The target was the histone acetyltransferase HPA2 from Hyalangium, possibly a single domain of it. The site comprised several strands and their adjoining loops, with aliphatic, aromatic and acidic side chains.

Target sequence: MECAVELVDLALTPNNKDYTVLVADRDGTLVGYACFGPTPMTEGTYDLYWIASDPTVRGQGVGASLISGMEADMRRRGARVIRIETSATEAYGPTRGFYASMKYTEEARFRDFYKVGDDLIILAKRL

The binder was a nanobody, numbered sequentially along its chain.

Starting sequence: QVQLVESGGGLVQAGGSLRLSCAASGNFSSILLAGWYRQTPGSQRELVATILATNGNFAGNTNYVDSVKGRFTISGDNAKNTVYLQMSSLKPEDTAVYYCNLYVRLKDTGKNEGYWGQGTQVTVSS

Co-folded model of the target and the binder:
């Protein structure tokens, strides 16, 4: 399945430039979104803050379309490095394999960050 | 045009609760994606919570910034064109102007567009 991705124009005030939202549309129905932006106090580093999709279309390429659209937007803005923290996305399925398929690799791990046996993993992709 | 009005802010003691409402009116058919943001003077607007409407329903596709997880709940009711932020266990650092942002489908063009409300002040006293 393919879906169209669309940047949401949030520029109604000058102070909202740190967040970008990309929505995934399938035949007039929103099926997912991603929220991302530049990492504060860095030059060229960007974070994916969160990504979600409609569970009824899980496994239909919505996540890949959102990540690809996000990366295209980040490249246009001169991004050098994309960071993803995996703890927020593990609840909805095999997130590590998905990001690996999109060429993200483990950059750092903070052992027992959330609790004993529950690490924070930081994935990164260099553009 | 689409107009958003936030309400429900005010002064509350630490540990208290408030429920913010964001009511939308105008020429649109449905709310598709909603967010709450907050801002203190001299700072950039911070994203607080988001919720995606699936098949016209706000059924649990939510995200929160870490500082409010477990304390704030975003929800919505497309039949009432309204999105909510239930805030509990409030802390002085939650003091800010809270803004809603709604991504809606316009009736006249069929295009999707984002709109901001005017903001509502939340002040949490110690």
């Amino acid at each position: 399945m393919e879906c169209a991705v669309e940047l949401v124009d949030l520029a109604l005030t000058p102070n909202n430039k740190d967040y970008t939202v990309l929505v995934a549309d399938r035949d007039g129905t929103l099926v997912g979104y991603a929220c991302f932006g530049p990492t504060p106090m860095t030059e060229g580093t960007y974070d994916l803050y969160w990504i979600a999709s409609d569970p009824t279309v899980r496994g239909q390429g919505v996540g890949a379309s959102l990540i690809s659209g996000m990366e295209a937007d980040m490249r246009r803005r001169g991004a050098r490095v994309i960071r993803i923290e995996t703890s927020a996305t593990e609840a909805y399925g095999p997130t590590r394999g998905f990001y690996a398929s999109m060429k993200y690799t483990e950059e750092a791990r903070f052992r027992d960050f959330y609790k004993v046996g529950d690490d924070l993993i930081i994935l990164a992709k260099r553009l | 045009q689409v107009q958003l009005v936030e309400s429900g802010g005010g002064l509350v003691q630490a540990g208290g609760s408030l429920r913010l409402s964001c009511a939308a009116s105008g020429n649109f058919s449905s709310i598709l994606l909603a967010g709450w943001y907050r801002q203190t003077p001299g700072s950039q607007r911070e994203l607080v919570a988001t919720i995606l409407a699936t098949n016209g329903n706000f059924a649990g596709n939510t995200n929160y910034v870490d500082s409010v997880k477990g304390r704030f709940t975003i929800s919505g009711d497309n039949a009432k064109n309204t999105v909510y932020l239930q805030m509990s266990s409030l802390k002085p650092e939650d003091t800010a102007v809270y803004y809603c942002n709604l991504y809606v489908r316009l009736k006249d063009t069929g295009k999707n567009e984002g709109y901001w409300g005017q903001g509502t002040q939340v002040t949490v006293s110690s």

All structures and outcomes here came from computational prediction, and real binding may differ. Each round altered the best design so far, called the baseline.

## Round 1: Asn112Arg and Gly114Ala

In CDR3, Asn112 lay marginally against target Glu6, Asp25 and Leu30, while Gly114 grazed target Leu12. The calculation favored the pair, which entered the baseline. Arg112 formed salt bridges with Glu6 and Asp25 and packed against Leu30, whereas Ala114 made only faint contacts. Charge pairing was the likely benefit, although neither substitution was tested alone.

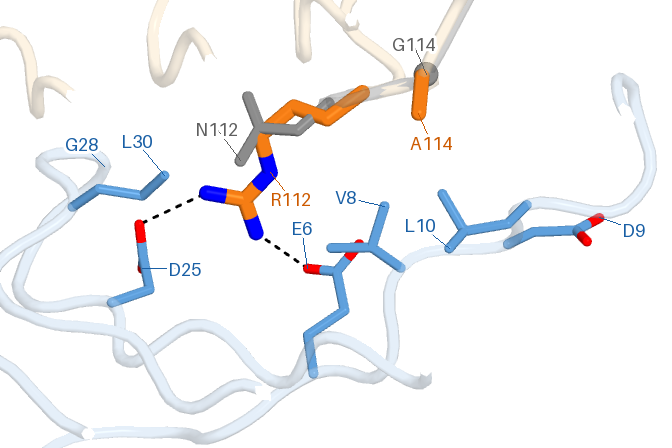
Asn112Arg and Gly114Ala near target Glu6, Asp25 and Leu30, with old side chains gray, new ones orange and target residues blue. The close-ups each come from a single predicted structure, whose polar contacts are dashed; the discussion ignores those that don't recur across predictions.

## Round 2: Leu52Arg

Leu52 in CDR2 rested against target Leu30. Arginine here was strongly disfavored, and no reliable complex was predicted. A long, charged side chain probably suited this nonpolar contact poorly.

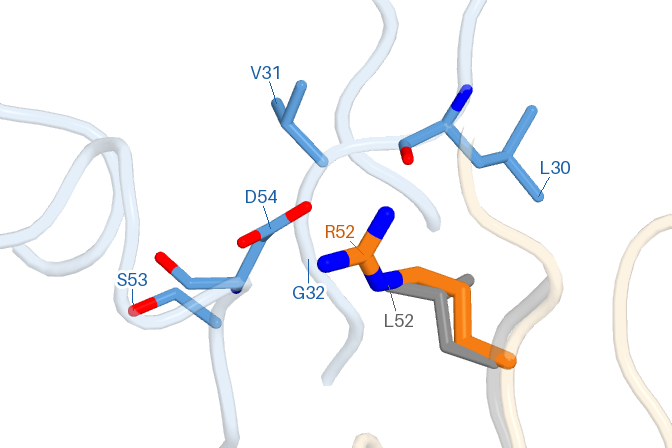
Leu52Arg overlaid on the baseline pose, near target Leu30, Val31 and Gly32.

## Round 3: Leu32Met and Thr50Tyr

Leu32 in CDR1 also packed against target Leu30. Thr50 in CDR2 lay against target Tyr33 and Trp50, hydrogen bonding to the former. The calculation heavily disfavored this variant and could not place it with confidence. Tyrosine may have crowded the two rings, but the methionine could also have been responsible.

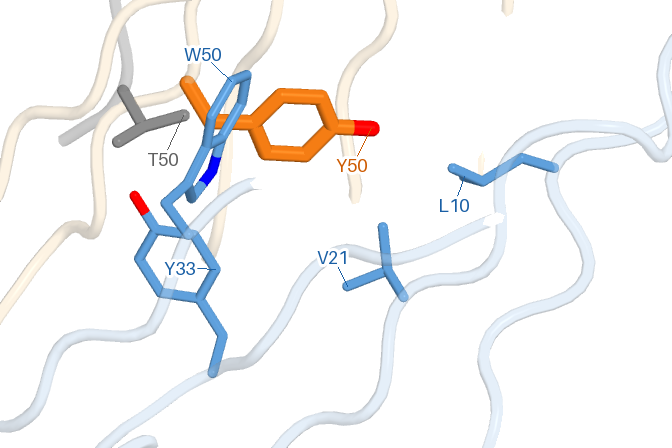
Thr50Tyr beside target Tyr33 and Trp50.

## Round 4: Leu52Gly and Asn101Arg

These substitutions replaced the leucine against target Leu30 and a CDR3 asparagine that skimmed target Leu10. Together they were strongly disfavored, leaving the binding mode uncertain. Glycine offered no side chain to pack, though arginine beside nonpolar Leu10 may have added to the cost.

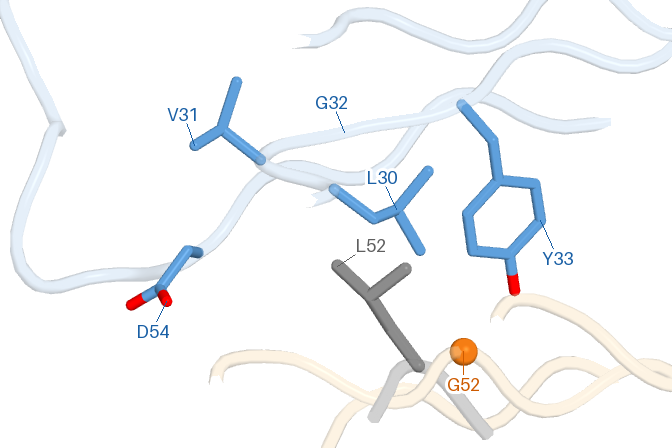
Leu52Gly near target Leu30, Gly32 and Tyr33.

## Round 5: Leu52Lys

Lysine alone replaced Leu52, the neighbor of target Leu30. It too was disfavored by a wide margin, with no dependable pose. As with arginine, a charged chain was apparently a poor substitute for a branched hydrocarbon.

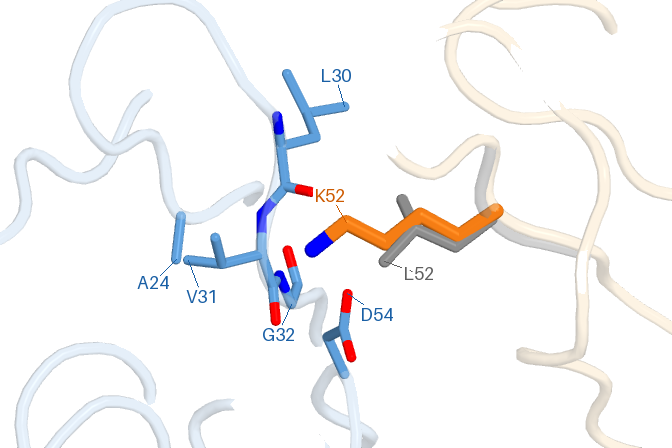
Leu52Lys superimposed on the baseline pose, near target Leu30, Val31 and Asp54.

## Round 6: Leu32Pro and Leu52Ala

Both original leucines packed against target Leu30. The calculation sharply disfavored their replacement and settled on no clear arrangement. Shorter side chains probably left Leu30 poorly covered, and proline may also have distorted CDR1.

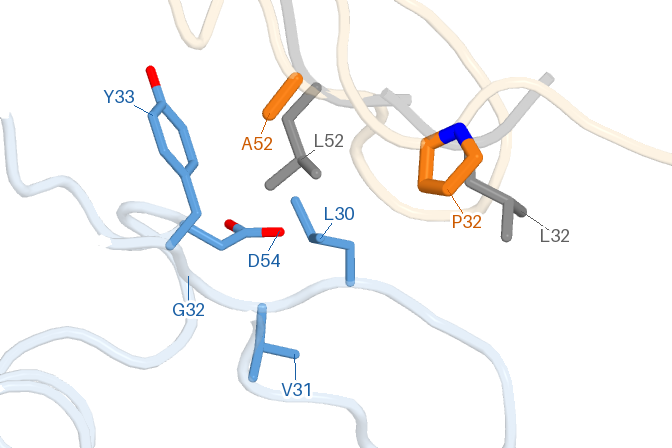
Leu32Pro and Leu52Ala around target Leu30, Val31 and Tyr33.

## Round 7: Tyr103Phe and Ala114Gly

Tyr103 in CDR3 hydrogen bonded to target Glu6 and packed against Val8, Val23 and Leu30. Ala114 brushed target Val8 to Leu10 and Leu12. This combination was strongly disfavored, and its placement was unreliable. Phenylalanine lacked the hydroxyl that reached Glu6, a plausible cause, but glycine may also have loosened the loop.

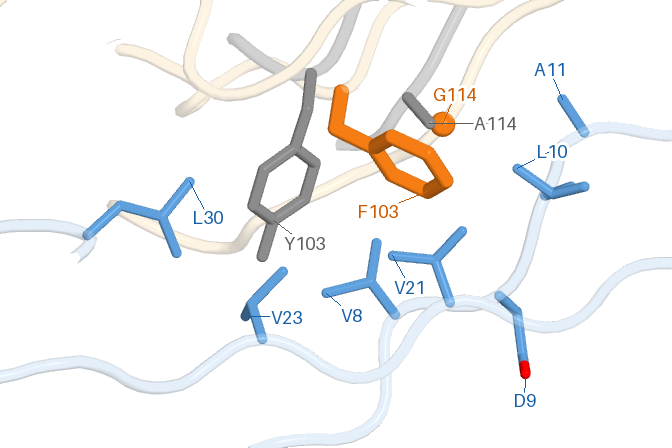
Tyr103Phe and Ala114Gly near target Val8, Leu10, Val23 and Leu30.

## Round 8: Thr50Ile

Thr50 contacted target Tyr33 and Trp50, with a hydrogen bond to Tyr33. Isoleucine was favored by the calculation and carried forward. It gave up that bond but still packed against both rings. Elsewhere, binder Thr54 and Arg45 gained hydrogen bonds to the target backbone at Leu30 and Asn15, respectively, while a few other contacts lapsed. A modestly larger, nonpolar, β-branched residue probably fitted the aromatic surface better than threonine.

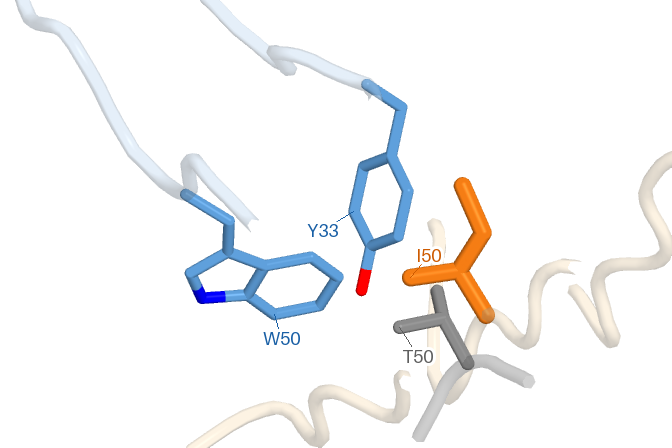
Thr50Ile against target Tyr33 and Trp50.

## Round 9: Arg105Lys and Ala114Asn

Arg105 in CDR3 hydrogen bonded to the backbone of target Gly28, and Ala114 lightly touched target Val8 and Asp9. The calculation was essentially indifferent to this pair, so the baseline stood. Lys105 held no stable contact, while Asn114 bonded to the Asp9 backbone. Gains and losses, including shifts in framework contacts, may have canceled.

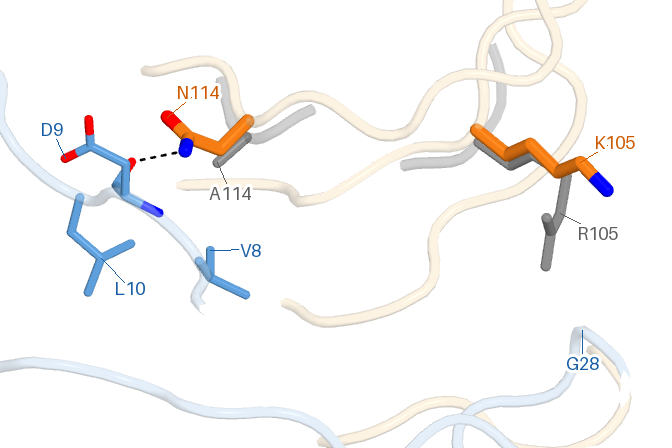
Arg105Lys and Ala114Asn near target Val8, Asp9, Leu10 and Gly28.

## Round 10: Arg105Glu and Glu113Gln

Arg105 bonded to the target's Gly28 backbone, whereas Glu113, also in CDR3, had no persistent partner. Favored by the calculation, this variant became the baseline. Neither new residue steadily touched the target. Framework Gln39 and Trp116 gained hydrogen bonds to the target backbone at Asn15 and Leu10, respectively, and Arg112 lost some packing but kept its salt bridges. The benefit was presumably indirect and could not be assigned to either substitution.

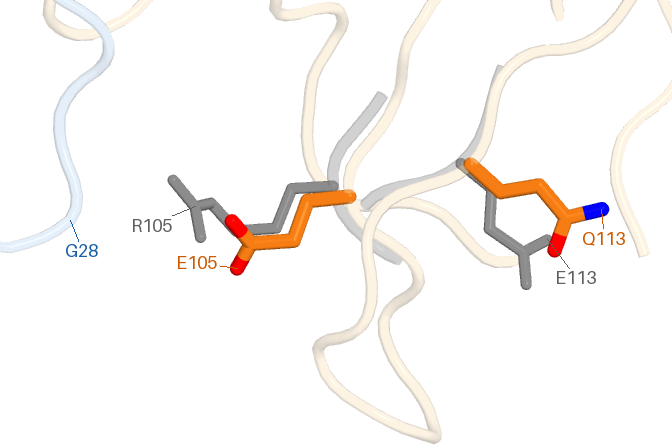
Arg105Glu and Glu113Gln, shown with target Gly28.

## Round 11: Asn101Val and Arg112Tyr

Asn101 grazed target Leu10. Arg112 paired with target Glu6 and Asp25, bonded to the Gly28 backbone and lay against Leu30. The calculation strongly disfavored the two substitutions, yielding no trustworthy complex. Neutral tyrosine could not preserve the salt bridges, although valine's share of the effect was unknown.

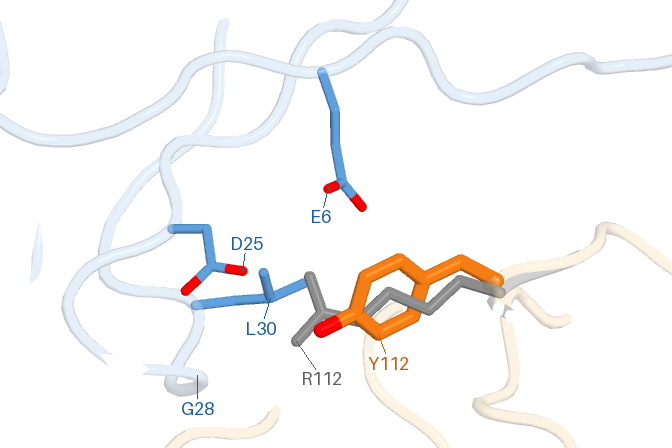
Arg112Tyr overlaid on the baseline pose, near target Glu6, Asp25, Gly28 and Leu30.

## Round 12: Asn55Ile and Arg112Tyr

Asn55 in CDR2 hydrogen bonded to target Thr29, and Arg112 bridged target Glu6 and Asp25. This pairing was also heavily disfavored, with the pose unresolved. Both substitutions removed polar partners, but the recurrence of Tyr112 pointed toward the lost charge.

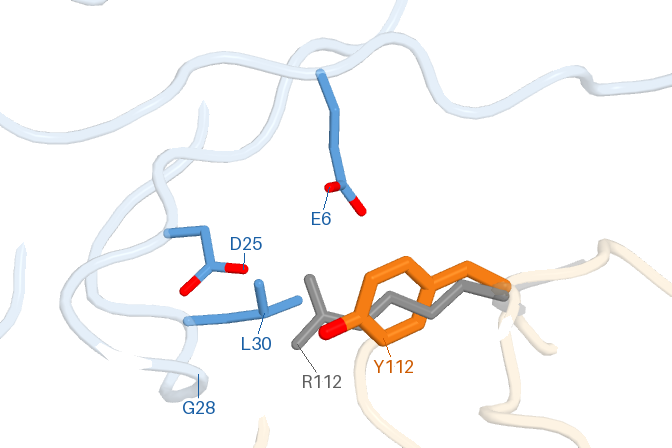
Arg112Tyr placed on the baseline pose, beside target Glu6 and Asp25.

## Round 13: Arg112His

Here only Arg112, the partner of target Glu6 and Asp25, was changed. Histidine was strongly disfavored and gave no convincing pose. Shorter and mostly uncharged, it probably could not engage both carboxylates, consistent with the tyrosine variants.

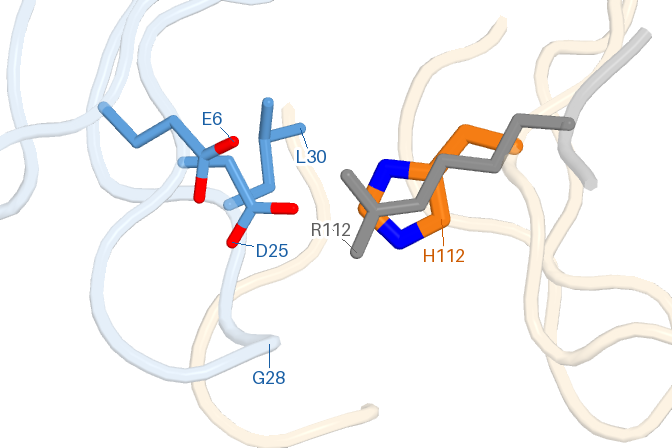
Arg112His near target Glu6, Asp25, Gly28 and Leu30.

## Round 14: Leu33Tyr and Asn101His

Binder Leu33 in CDR1 packed against target Tyr33, and Asn101 just reached target Leu10. The calculation disfavored the pair by a large margin. The new tyrosine lay instead against target Val8 and Val21, while His101 packed against Leu10 and bonded to the Asp9 backbone. Framework Gln39 and Gln44 lost hydrogen bonds to the target backbone at Asn15 and Asn16. The added bulk may have shifted the nanobody, outweighing the new contacts.

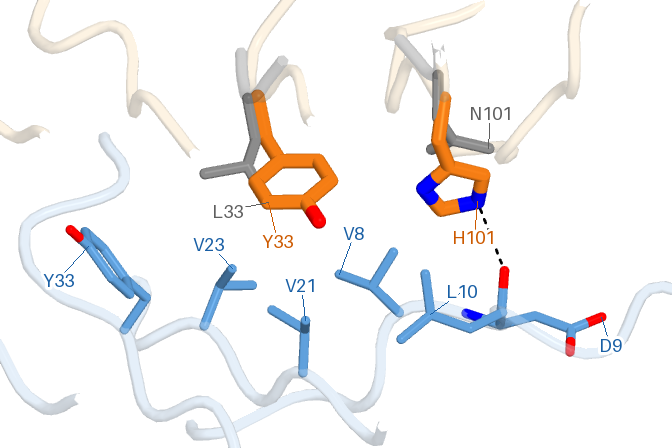
Leu33Tyr and Asn101His among target Val8, Asp9, Leu10, Val21 and Tyr33.

## Round 15: Glu105Asn

Glu105 had no lasting contact with the target. Asparagine was neither appreciably favored nor disfavored, and the baseline was retained. It also made no steady contact, suggesting that a negative charge was unnecessary here.

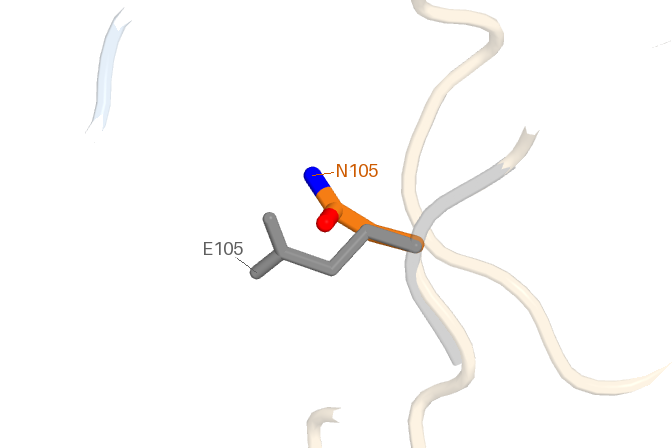
Glu105Asn, with no target residue close enough to be drawn.

## Round 16: Ala53Val

Ala53 in CDR2 made glancing contact with target Leu30. The calculation disfavored valine, which was not kept. Its contact remained marginal, while binder Asn55, Gln39 and Gln44 lost hydrogen bonds to the target. Branching may have disturbed CDR2, but the local contacts did not explain the result.

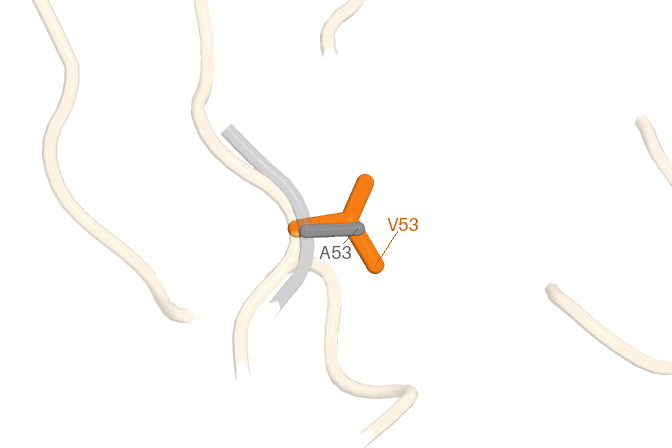
Ala53Val, with no target residue within drawing range.

## The resulting design and the target's preferences

The best design emerged in round 10 and carried Thr50Ile, Arg105Glu, Arg112, Glu113Gln and Gly114Ala, with the arginine coming from Asn112Arg. The calculation greatly favored it over the start and predicted its interface with confidence.

Final sequence: QVQLVESGGGLVQAGGSLRLSCAASGNFSSILLAGWYRQTPGSQRELVAIILATNGNFAGNTNYVDSVKGRFTISGDNAKNTVYLQMSSLKPEDTAVYYCNLYVELKDTGKRQAYWGQGTQVTVSS

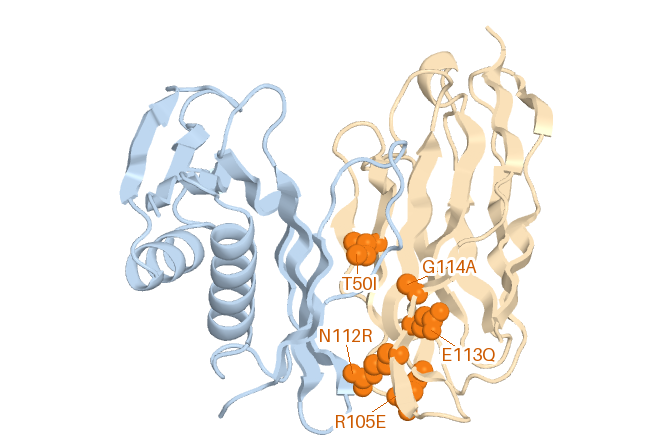
The final complex, with the target pale blue, the binder pale orange and side chains differing from the start as orange spheres.

The predictions favored a long, positive side chain at binder position 112, facing target Glu6 and Asp25, leucine at position 52 against target Leu30, and isoleucine at position 50 against target Tyr33 and Trp50. They also supported retaining binder Leu32, Leu33 and Tyr103, though these were changed only in pairs. Framework Gln39, Gln44, Arg45, Leu47 and Trp116 supplied hydrogen bonds to the target backbone between Leu10 and Tyr19, while position 105 accepted several polar residues.

The calculation argued against positive charge at position 52, aromatic replacements for Arg112 and valine at position 53. Less certainly, it discouraged small residues at position 52, large rings at positions 33 and 50, and replacing Asn101.